User: How can a nanobody grip a surface that offers small, nonpolar alanines alongside acidic side chains and histidines? The target is 7,8-dihydroneopterin aldolase from Actinomycetes.

Target sequence: MGGDVPGTIELKGLTVHGHHGVYENERAQGQAFVVDVSLEVDLQKSIASDEVGDTVHYGELADELAAIVAGEPVKLIETLTSRLLDHCLSSPLVQAATVTVHKPHAPIPHAFGDVAVTLSGRRS

Starting nanobody: QVQLVESGGGSVQAGGSLRLSCAASGRTSNINIMAWFRQAPGKERENVAVITWRSGVTYYAESVKGRFTISRDNAKNTVYLQMNSLKPEDTAVYYCAAYAVRPDGGYTYDIDTYWGQGTQVTVSS

Backbone model:
């Protein structure tokens, strides 16, 4: 008997310098990556209590995701995306998450706007 | 706008320890992440450790995990890298990096990256 209040918390446009990629100059010099996150959370308790401790701390999450992007390099952006997704789902209030990683300056010898990978997952 | 100065490098025998420092000055209020990188002769620059400024979350390269510790002193705008159990493979120029939020970013999330000039660490067998 209790009401769930399902909601979405989004963090969009988190831009971090990282060294992910397969090419030597990418790993040495790095480039910008942009992260978008959409989290499905039950907001019932935080709405009722108005307490920061009862919700997802999106400022702290942003710092944590940024540290992953700035940290250990991987070769593929889907690997990075999977690491970020796993981190989001490790938060106990998050029921599902969708993460997109953009690599707008990917070393492709064509004019283009963006390259991105999106992964989704659910808790359990 | 942000200047980074590394110190503490030097020569040490394998198994020894060194502590690197990186002092940040200038427009430091927007720094949200600091990191250490290293580059050995003939190799690509690689991340060694990362720390978030506000929450203190750390990440380490697998090759240094358990041996190196990154820490920060917010009052001095300084990050440290304690390097224990040093190996000849740790010989490299070590660079400090800072990631700062650009004040005029539109949708908000442009990050400026700053690098120090590096400090040499040499580990002899």
């Amino acid at each position: 008997m209790g009401g769930d209040v399902p909601g979405t918390i989004e963090l969009k446009g988190l831009t971090v310098h990282g060294h992910h990629g397969v090419y030597e100059n990418e790993r040495a010099q790095g480039q910008a990556f942009v992260v978008d996150v959409s989290l499905e959370v039950d907001l019932q308790k935080s709405i009722a209590s108005d307490e920061v401790g009862d919700t997802v701390h999106y400022g702290e999450l942003a710092d944590e995701l940024a540290a992953i992007v700035a940290g250990e390099p991987v070769k593929l952006i889907e690997t990075l995306t999977s690491r970020l997704l796993d981190h989001c789902l490790s938060s106990p209030l998050v029921q599902a998450a969708t993460v997109t990683v953009h690599k707008p300056h990917a070393p492709i010898p064509h004019a283009f706007g963006d390259v991105a990978v999106t992964l989704s997952g659910r808790r359990s | 706008q942000v200047q980074l100065v590394e110190s503490g490098g030097g020569s040490v025998q394998a198994g020894g320890s060194l502590r690197l420092s990186c002092a940040a000055s200038g427009r430091t209020s927007n720094i949200n992440i600091m990191a250490w990188f290293r580059q050995a002769p003939g190799k690509e620059r690689e991340n060694v450790a990362v720390i978030t400024w506000r929450s203190g979350v750390t990440y380490y390269a697998e090759s240094v995990k358990g041996r190196f510790t990154i820490s920060r002193d917010n009052a001095k705008n300084t990050v440290y890298l304690q390097m224990n159990s040093l190996k000849p493979e740790d010989t490299a120029v070590y660079y400090c990096a800072a990631y700062a939020v650009r004040p005029d970013g539109g949708y908000t999330y442009d990050i400026d990256t700053y690098w120090g000039q590096g400090t040499q660490v040499t580990v002899s067998s």

Advisor: It has to reconcile nonpolar packing with the needs of nearby polar groups. At the start, CDR1 and CDR2 face the target's helix around Ala67, while CDR3 lies against the strand carrying His17. Numbering is sequential along each chain, with no antibody scheme. All structures and outcomes here are computed, so real binding may differ.

User: What happens with V50Y and Y99V? The binder's Val50, in CDR2, rests on the target's Ala67 and Ala70, and Tyr99, in CDR3, on His17.

Advisor: The predicted effect is strongly negative, and the variant has no reliable placement. Tyrosine may crowd the helix, or valine may fall short of the histidine.

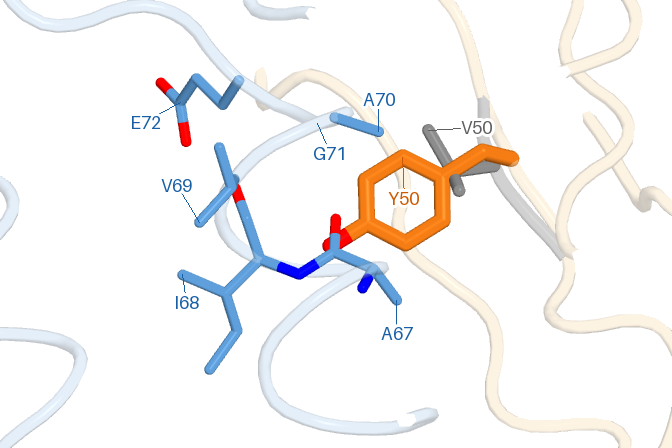
V50Y beside target Ala67, Ala70 and Gly71, with the old side chain gray, the new one orange and target residues blue. Dashes in these pictures mark polar contacts in a single prediction; only those that persist from model to model count as bonds in the text.

User: And I33A with V101L? Ile33, in CDR1, covers the target's Ala66 and Ala70; Val101, in CDR3, has no lasting contact.

Advisor: This pair also has a large negative predicted effect, leaving the binding mode uncertain. Alanine may cover too little of the helix, though the leucine could share the blame.

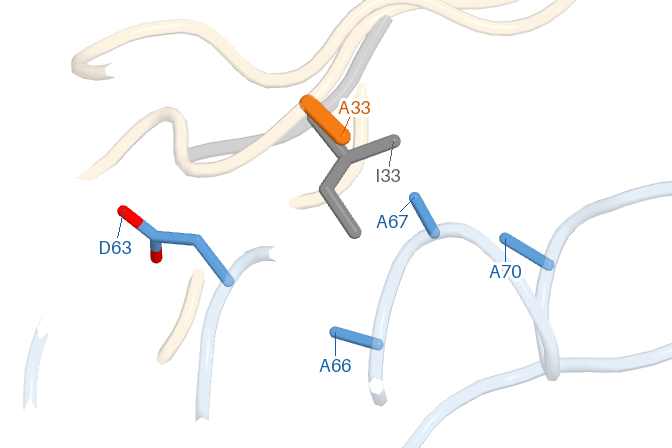
I33A near target Ala66 and Ala70.

User: What about Y59A and I111V? Tyr59, in CDR2, lies against the target's Ala67 and Ile68, and Ile111, in CDR3, against Thr15 and Val16.

Advisor: The predicted effect is positive, so this becomes the working design. Ala59 keeps Ala67, Val111 shifts to His17, and Tyr99 gains a hydrogen bond to target His19. The binder's Thr52 leaves Ala67, and its Arg54 loses a salt bridge to Asp63. Smaller side chains may let the binder settle differently, but neither edit can be credited alone.

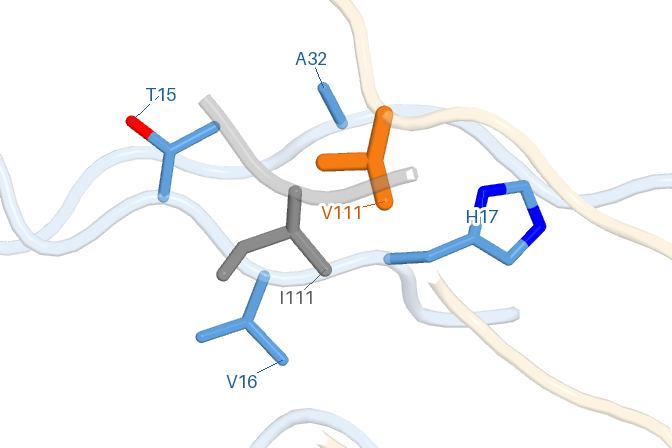
I111V among target Thr15, Val16, His17 and Ala32.

User: How do Y99N and D110A fare? Tyr99 now engages the target's His17 and His19, while Asp110, in CDR3, holds nothing steadily.

Advisor: Their predicted effect is sharply negative, with no dependable pose. Asparagine can hydrogen-bond but probably cannot replace the ring's reach and surface. Losing the aspartate might also matter.

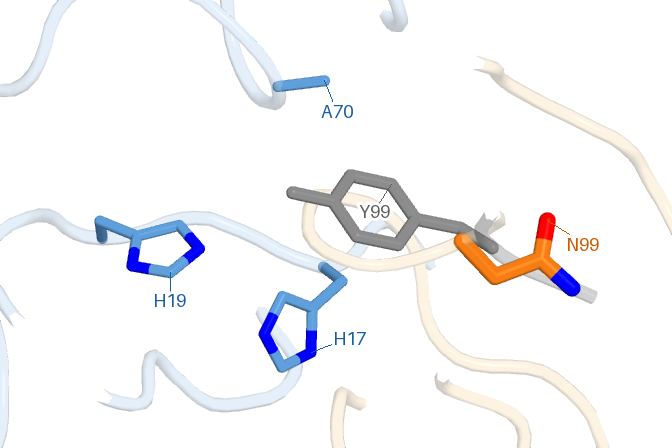
Y99N near target His17 and His19.

User: Take Y107R and V111A, both in CDR3. Tyr107 sits on the target's Gly13 and Val34, and Val111 on His17.

Advisor: Together they have a negative predicted effect. Arg107 only grazes Gly13, and Ala111 just brushes His17 and Ala32. Thinner packing along the strands is a plausible cause.

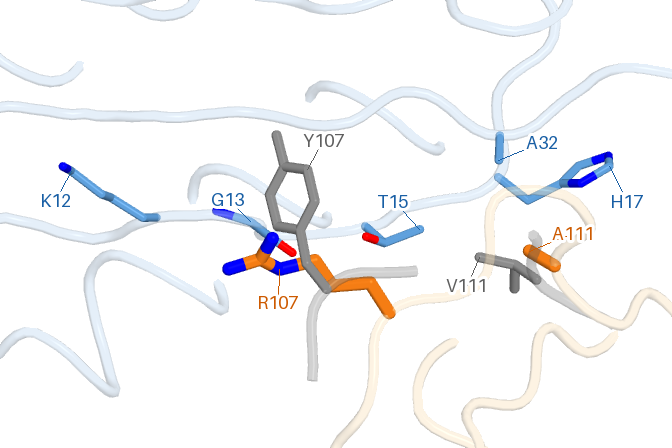
Y107R and V111A with target Gly13, His17 and Ala32.

User: What of V50T with Y99S? Val50 meets the target's Ala67, Ala70 and Gly71, and Tyr99 meets His17 and His19.

Advisor: The predicted effect is heavily negative, and no convincing complex emerges. Threonine keeps valine's shape but brings a hydroxyl to a nonpolar patch, while serine gives up the ring. Either could be responsible.

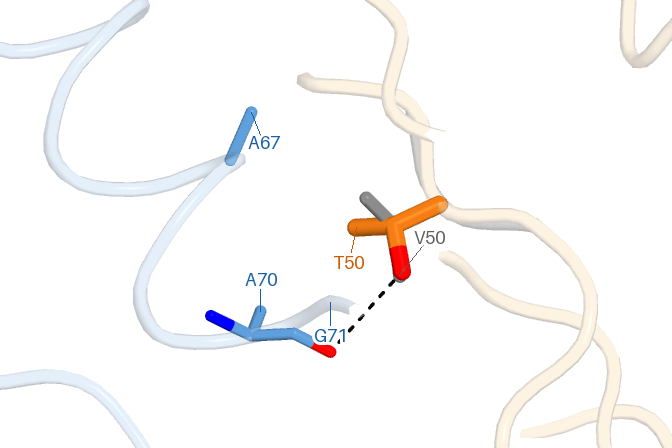
V50T beside target Ala67, Ala70 and Gly71.

User: And Y99R alone, replacing that same ring against His17 and His19?

Advisor: Here too the predicted effect is strongly negative, without a trustworthy pose. This edit isolates the position, and suggests that length and hydrogen-bond donors cannot substitute for a neutral aromatic ring beside these histidines.

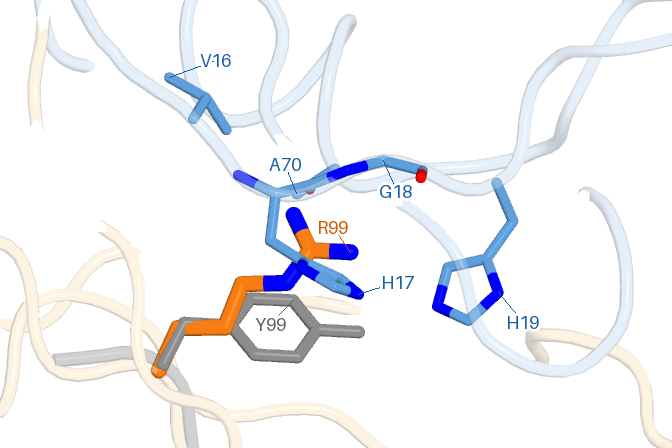
Y99R near target His17 and His19.

User: What does A59P do? Ala59 touches the target's Ala67.

Advisor: Its predicted effect is negative. Pro59 still touches Ala67, the binder's Thr52 regains that residue, and its Thr113 hydrogen-bonds to His17. However, Val50 loses target Gly71, and framework Glu62 loses a backbone hydrogen bond to target Glu72. Proline's constrained backbone may distort this stretch of the binder.

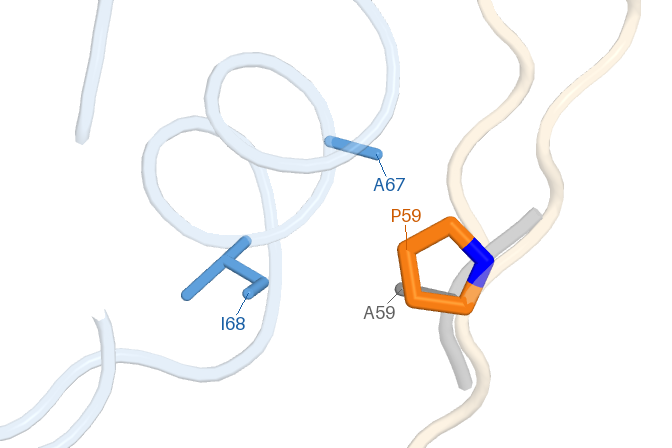
A59P beside target Ala67 and Ile68.

User: How about I33Y with S55V? Ile33 covers the target's Ala66 and Ala70, and Ser55, in CDR2, hydrogen-bonds to Asp63.

Advisor: A large negative effect is predicted, and the binder's position becomes uncertain. Tyrosine may be too bulky against the helix, and valine has no hydroxyl to offer the aspartate; their shares cannot be separated.

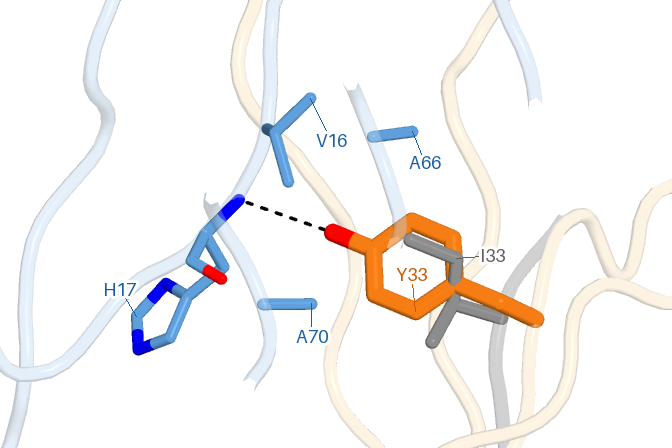
I33Y near target Ala66 and Ala70.

User: And V57A? Val57, in CDR2, lies against the target's Asp63 and Glu64.

Advisor: The predicted effect is positive, and the edit joins the working design. Ala57 keeps both neighbors. The binder's Ser55 adds a backbone hydrogen bond to Asp63, Thr52 packs against Ala67, and framework Asn47 hydrogen-bonds to the backbone of Glu72. Less nonpolar bulk beside the acids probably lets CDR2 sit closer.

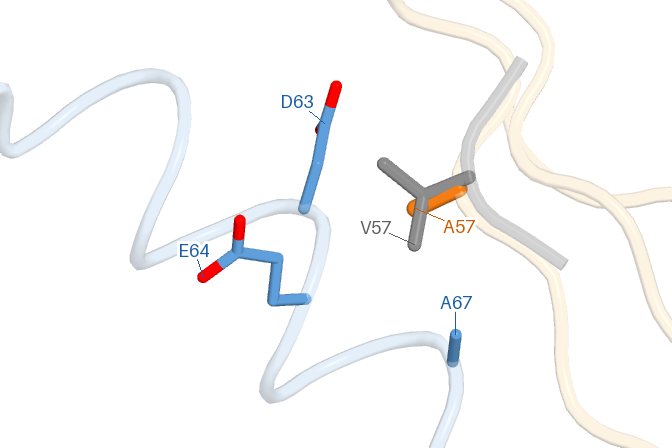
V57A with target Asp63, Glu64 and Ala67.

User: What follows from V50L, where valine contacts the target's Ala67, Ala70 and Gly71?

Advisor: The predicted effect is severely negative, with no credible docked arrangement. Leucine is also nonpolar, so the likely problem is shape: such small target residues bring the backbone close, leaving little room for a longer side chain.

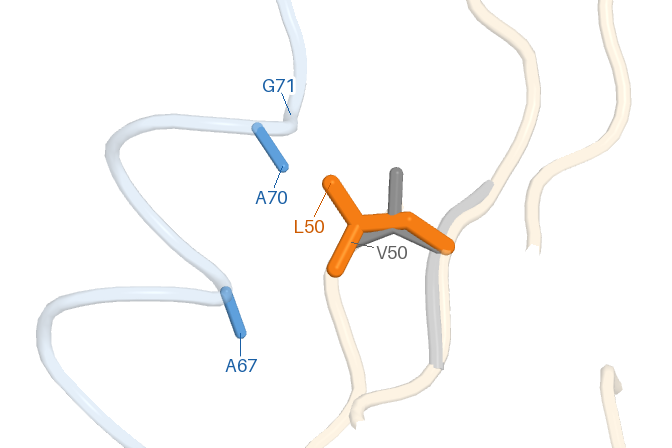
V50L beside target Ala67, Ala70 and Gly71.

User: And I33V, trimming the side chain over the target's Ala66 and Ala70?

Advisor: That has a negative predicted effect. Val33 retains Ala70 but loses Ala66, suggesting that isoleucine's extra carbon is needed to span this helical turn.

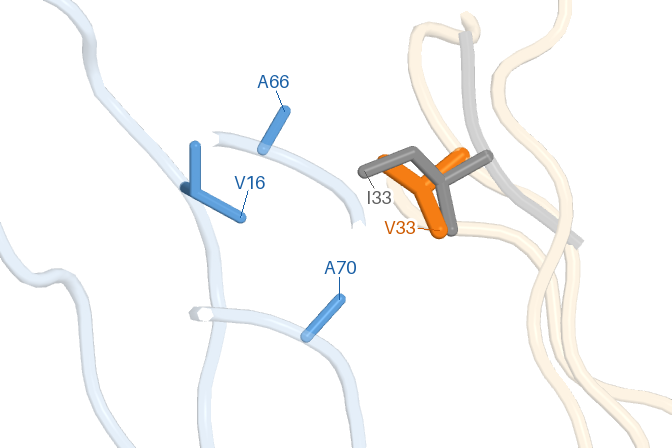
I33V near target Val16, Ala66 and Ala70.

User: Consider Y109F and V111W in CDR3. Tyr109 just skims the target's Thr15, and Val111 rests on His17.

Advisor: For this variant the predicted effect is strongly negative. Phe109 still skims Thr15, and Trp111 reaches Val16 and His17, but framework Phe37 loses target His19, and the binder's Thr113 loses His17. The large indole may be pushing its neighbors off the target, though the edits are not separated.

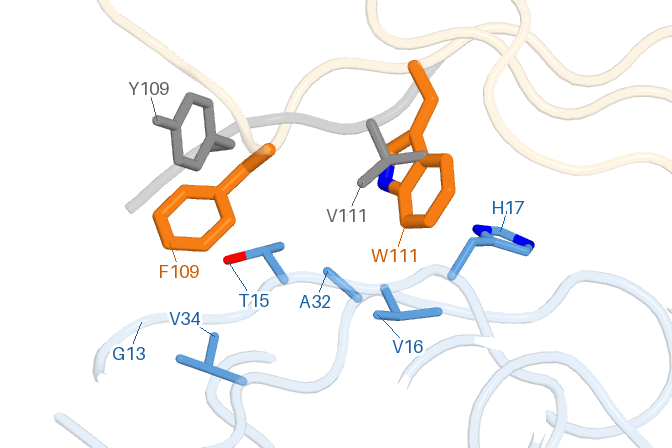
V111W and Y109F with target Thr15, Val16 and His17.

User: What about Y109N with T113V? Tyr109 has that faint contact with Thr15, and Thr113, also in CDR3, lies on the target's His17.

Advisor: The predicted effect is positive, and both edits enter the working design. Asn109 lightly brushes target Ala32, and Val113 stays on His17. The binder's Tyr107 gains packing against Val34 and a hydrogen bond to Asp36. Shedding a little-used ring may let the loop settle, or valine may suit the histidine's face better.

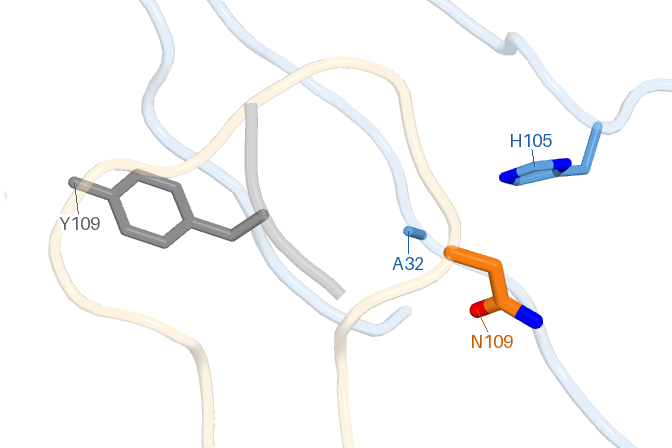
Y109N near target Ala32 and His105.

User: And R54Q with G106V? Arg54, in CDR2, scarcely reaches the target's Asp63, and Gly106, in CDR3, has no stable contact.

Advisor: The predicted effect is about neutral, so the working design stays. Gln54 remains marginal, and Val106 finds no steady partner. The binder's Thr52 gains a hydrogen bond to Asp63, Asn109 meets Pro104 and Val111 meets Thr15, while Tyr107 loses its bond to Asp36. These shifts may offset each other.

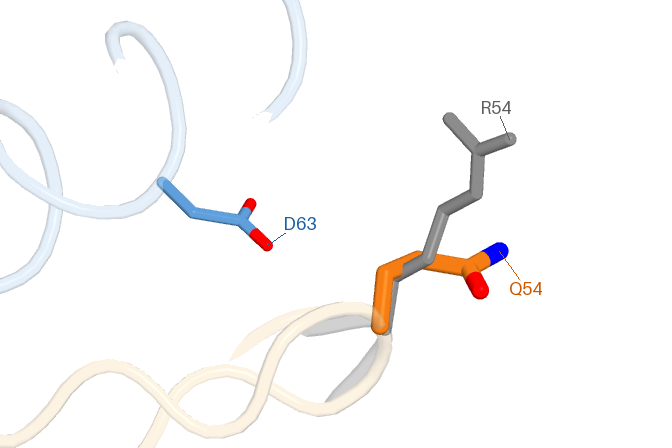
R54Q beside target Asp63.

User: Which design comes out best, and what does this target want?

Advisor: The best carries V57A, Y59A, Y109N, I111V and T113V. It is predicted to be far better than the start, with a confidently modelled interface.

Final sequence: QVQLVESGGGSVQAGGSLRLSCAASGRTSNINIMAWFRQAPGKERENVAVITWRSGATAYAESVKGRFTISRDNAKNTVYLQMNSLKPEDTAVYYCAAYAVRPDGGYTNDVDVYWGQGTQVTVSS

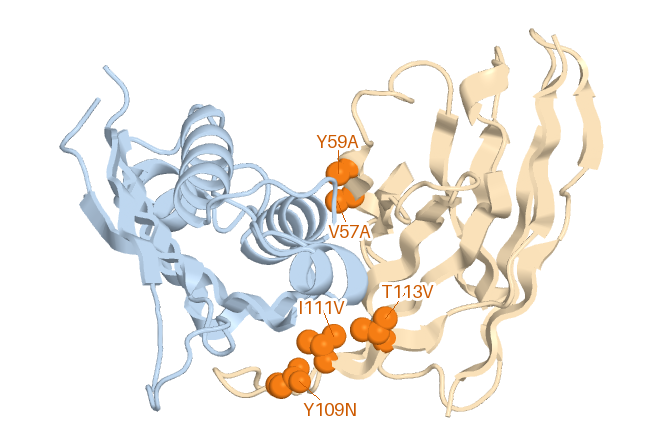
The final complex, with the target pale blue, the binder pale orange and side chains that differ from the start as orange spheres.

On the helix, the predictions favor closely fitted nonpolar side chains: the binder's Ile33 over Ala66 and Ala70, and Val50 over Ala67, Ala70 and Gly71. Nearby they favor alanine at binder positions 57 and 59, with Ser55 hydrogen-bonding to target Asp63.

On the strands, they favor Tyr99 and compact valines at 111 and 113 around target His17, plus Tyr107 packing against Val34 and His102 and hydrogen-bonding to Asp36 and His102. The framework contributes too, with Phe37 on target His19, Glu44 paired with Arg27, and Asn47 and Glu62 at Glu72.

They disfavor replacing Tyr99, lengthening Val50, shortening Ile33 and placing proline at 59. The evidence for valine at 111 and 113, and against tryptophan at 111 or arginine at 107, is less certain because it comes only from paired edits.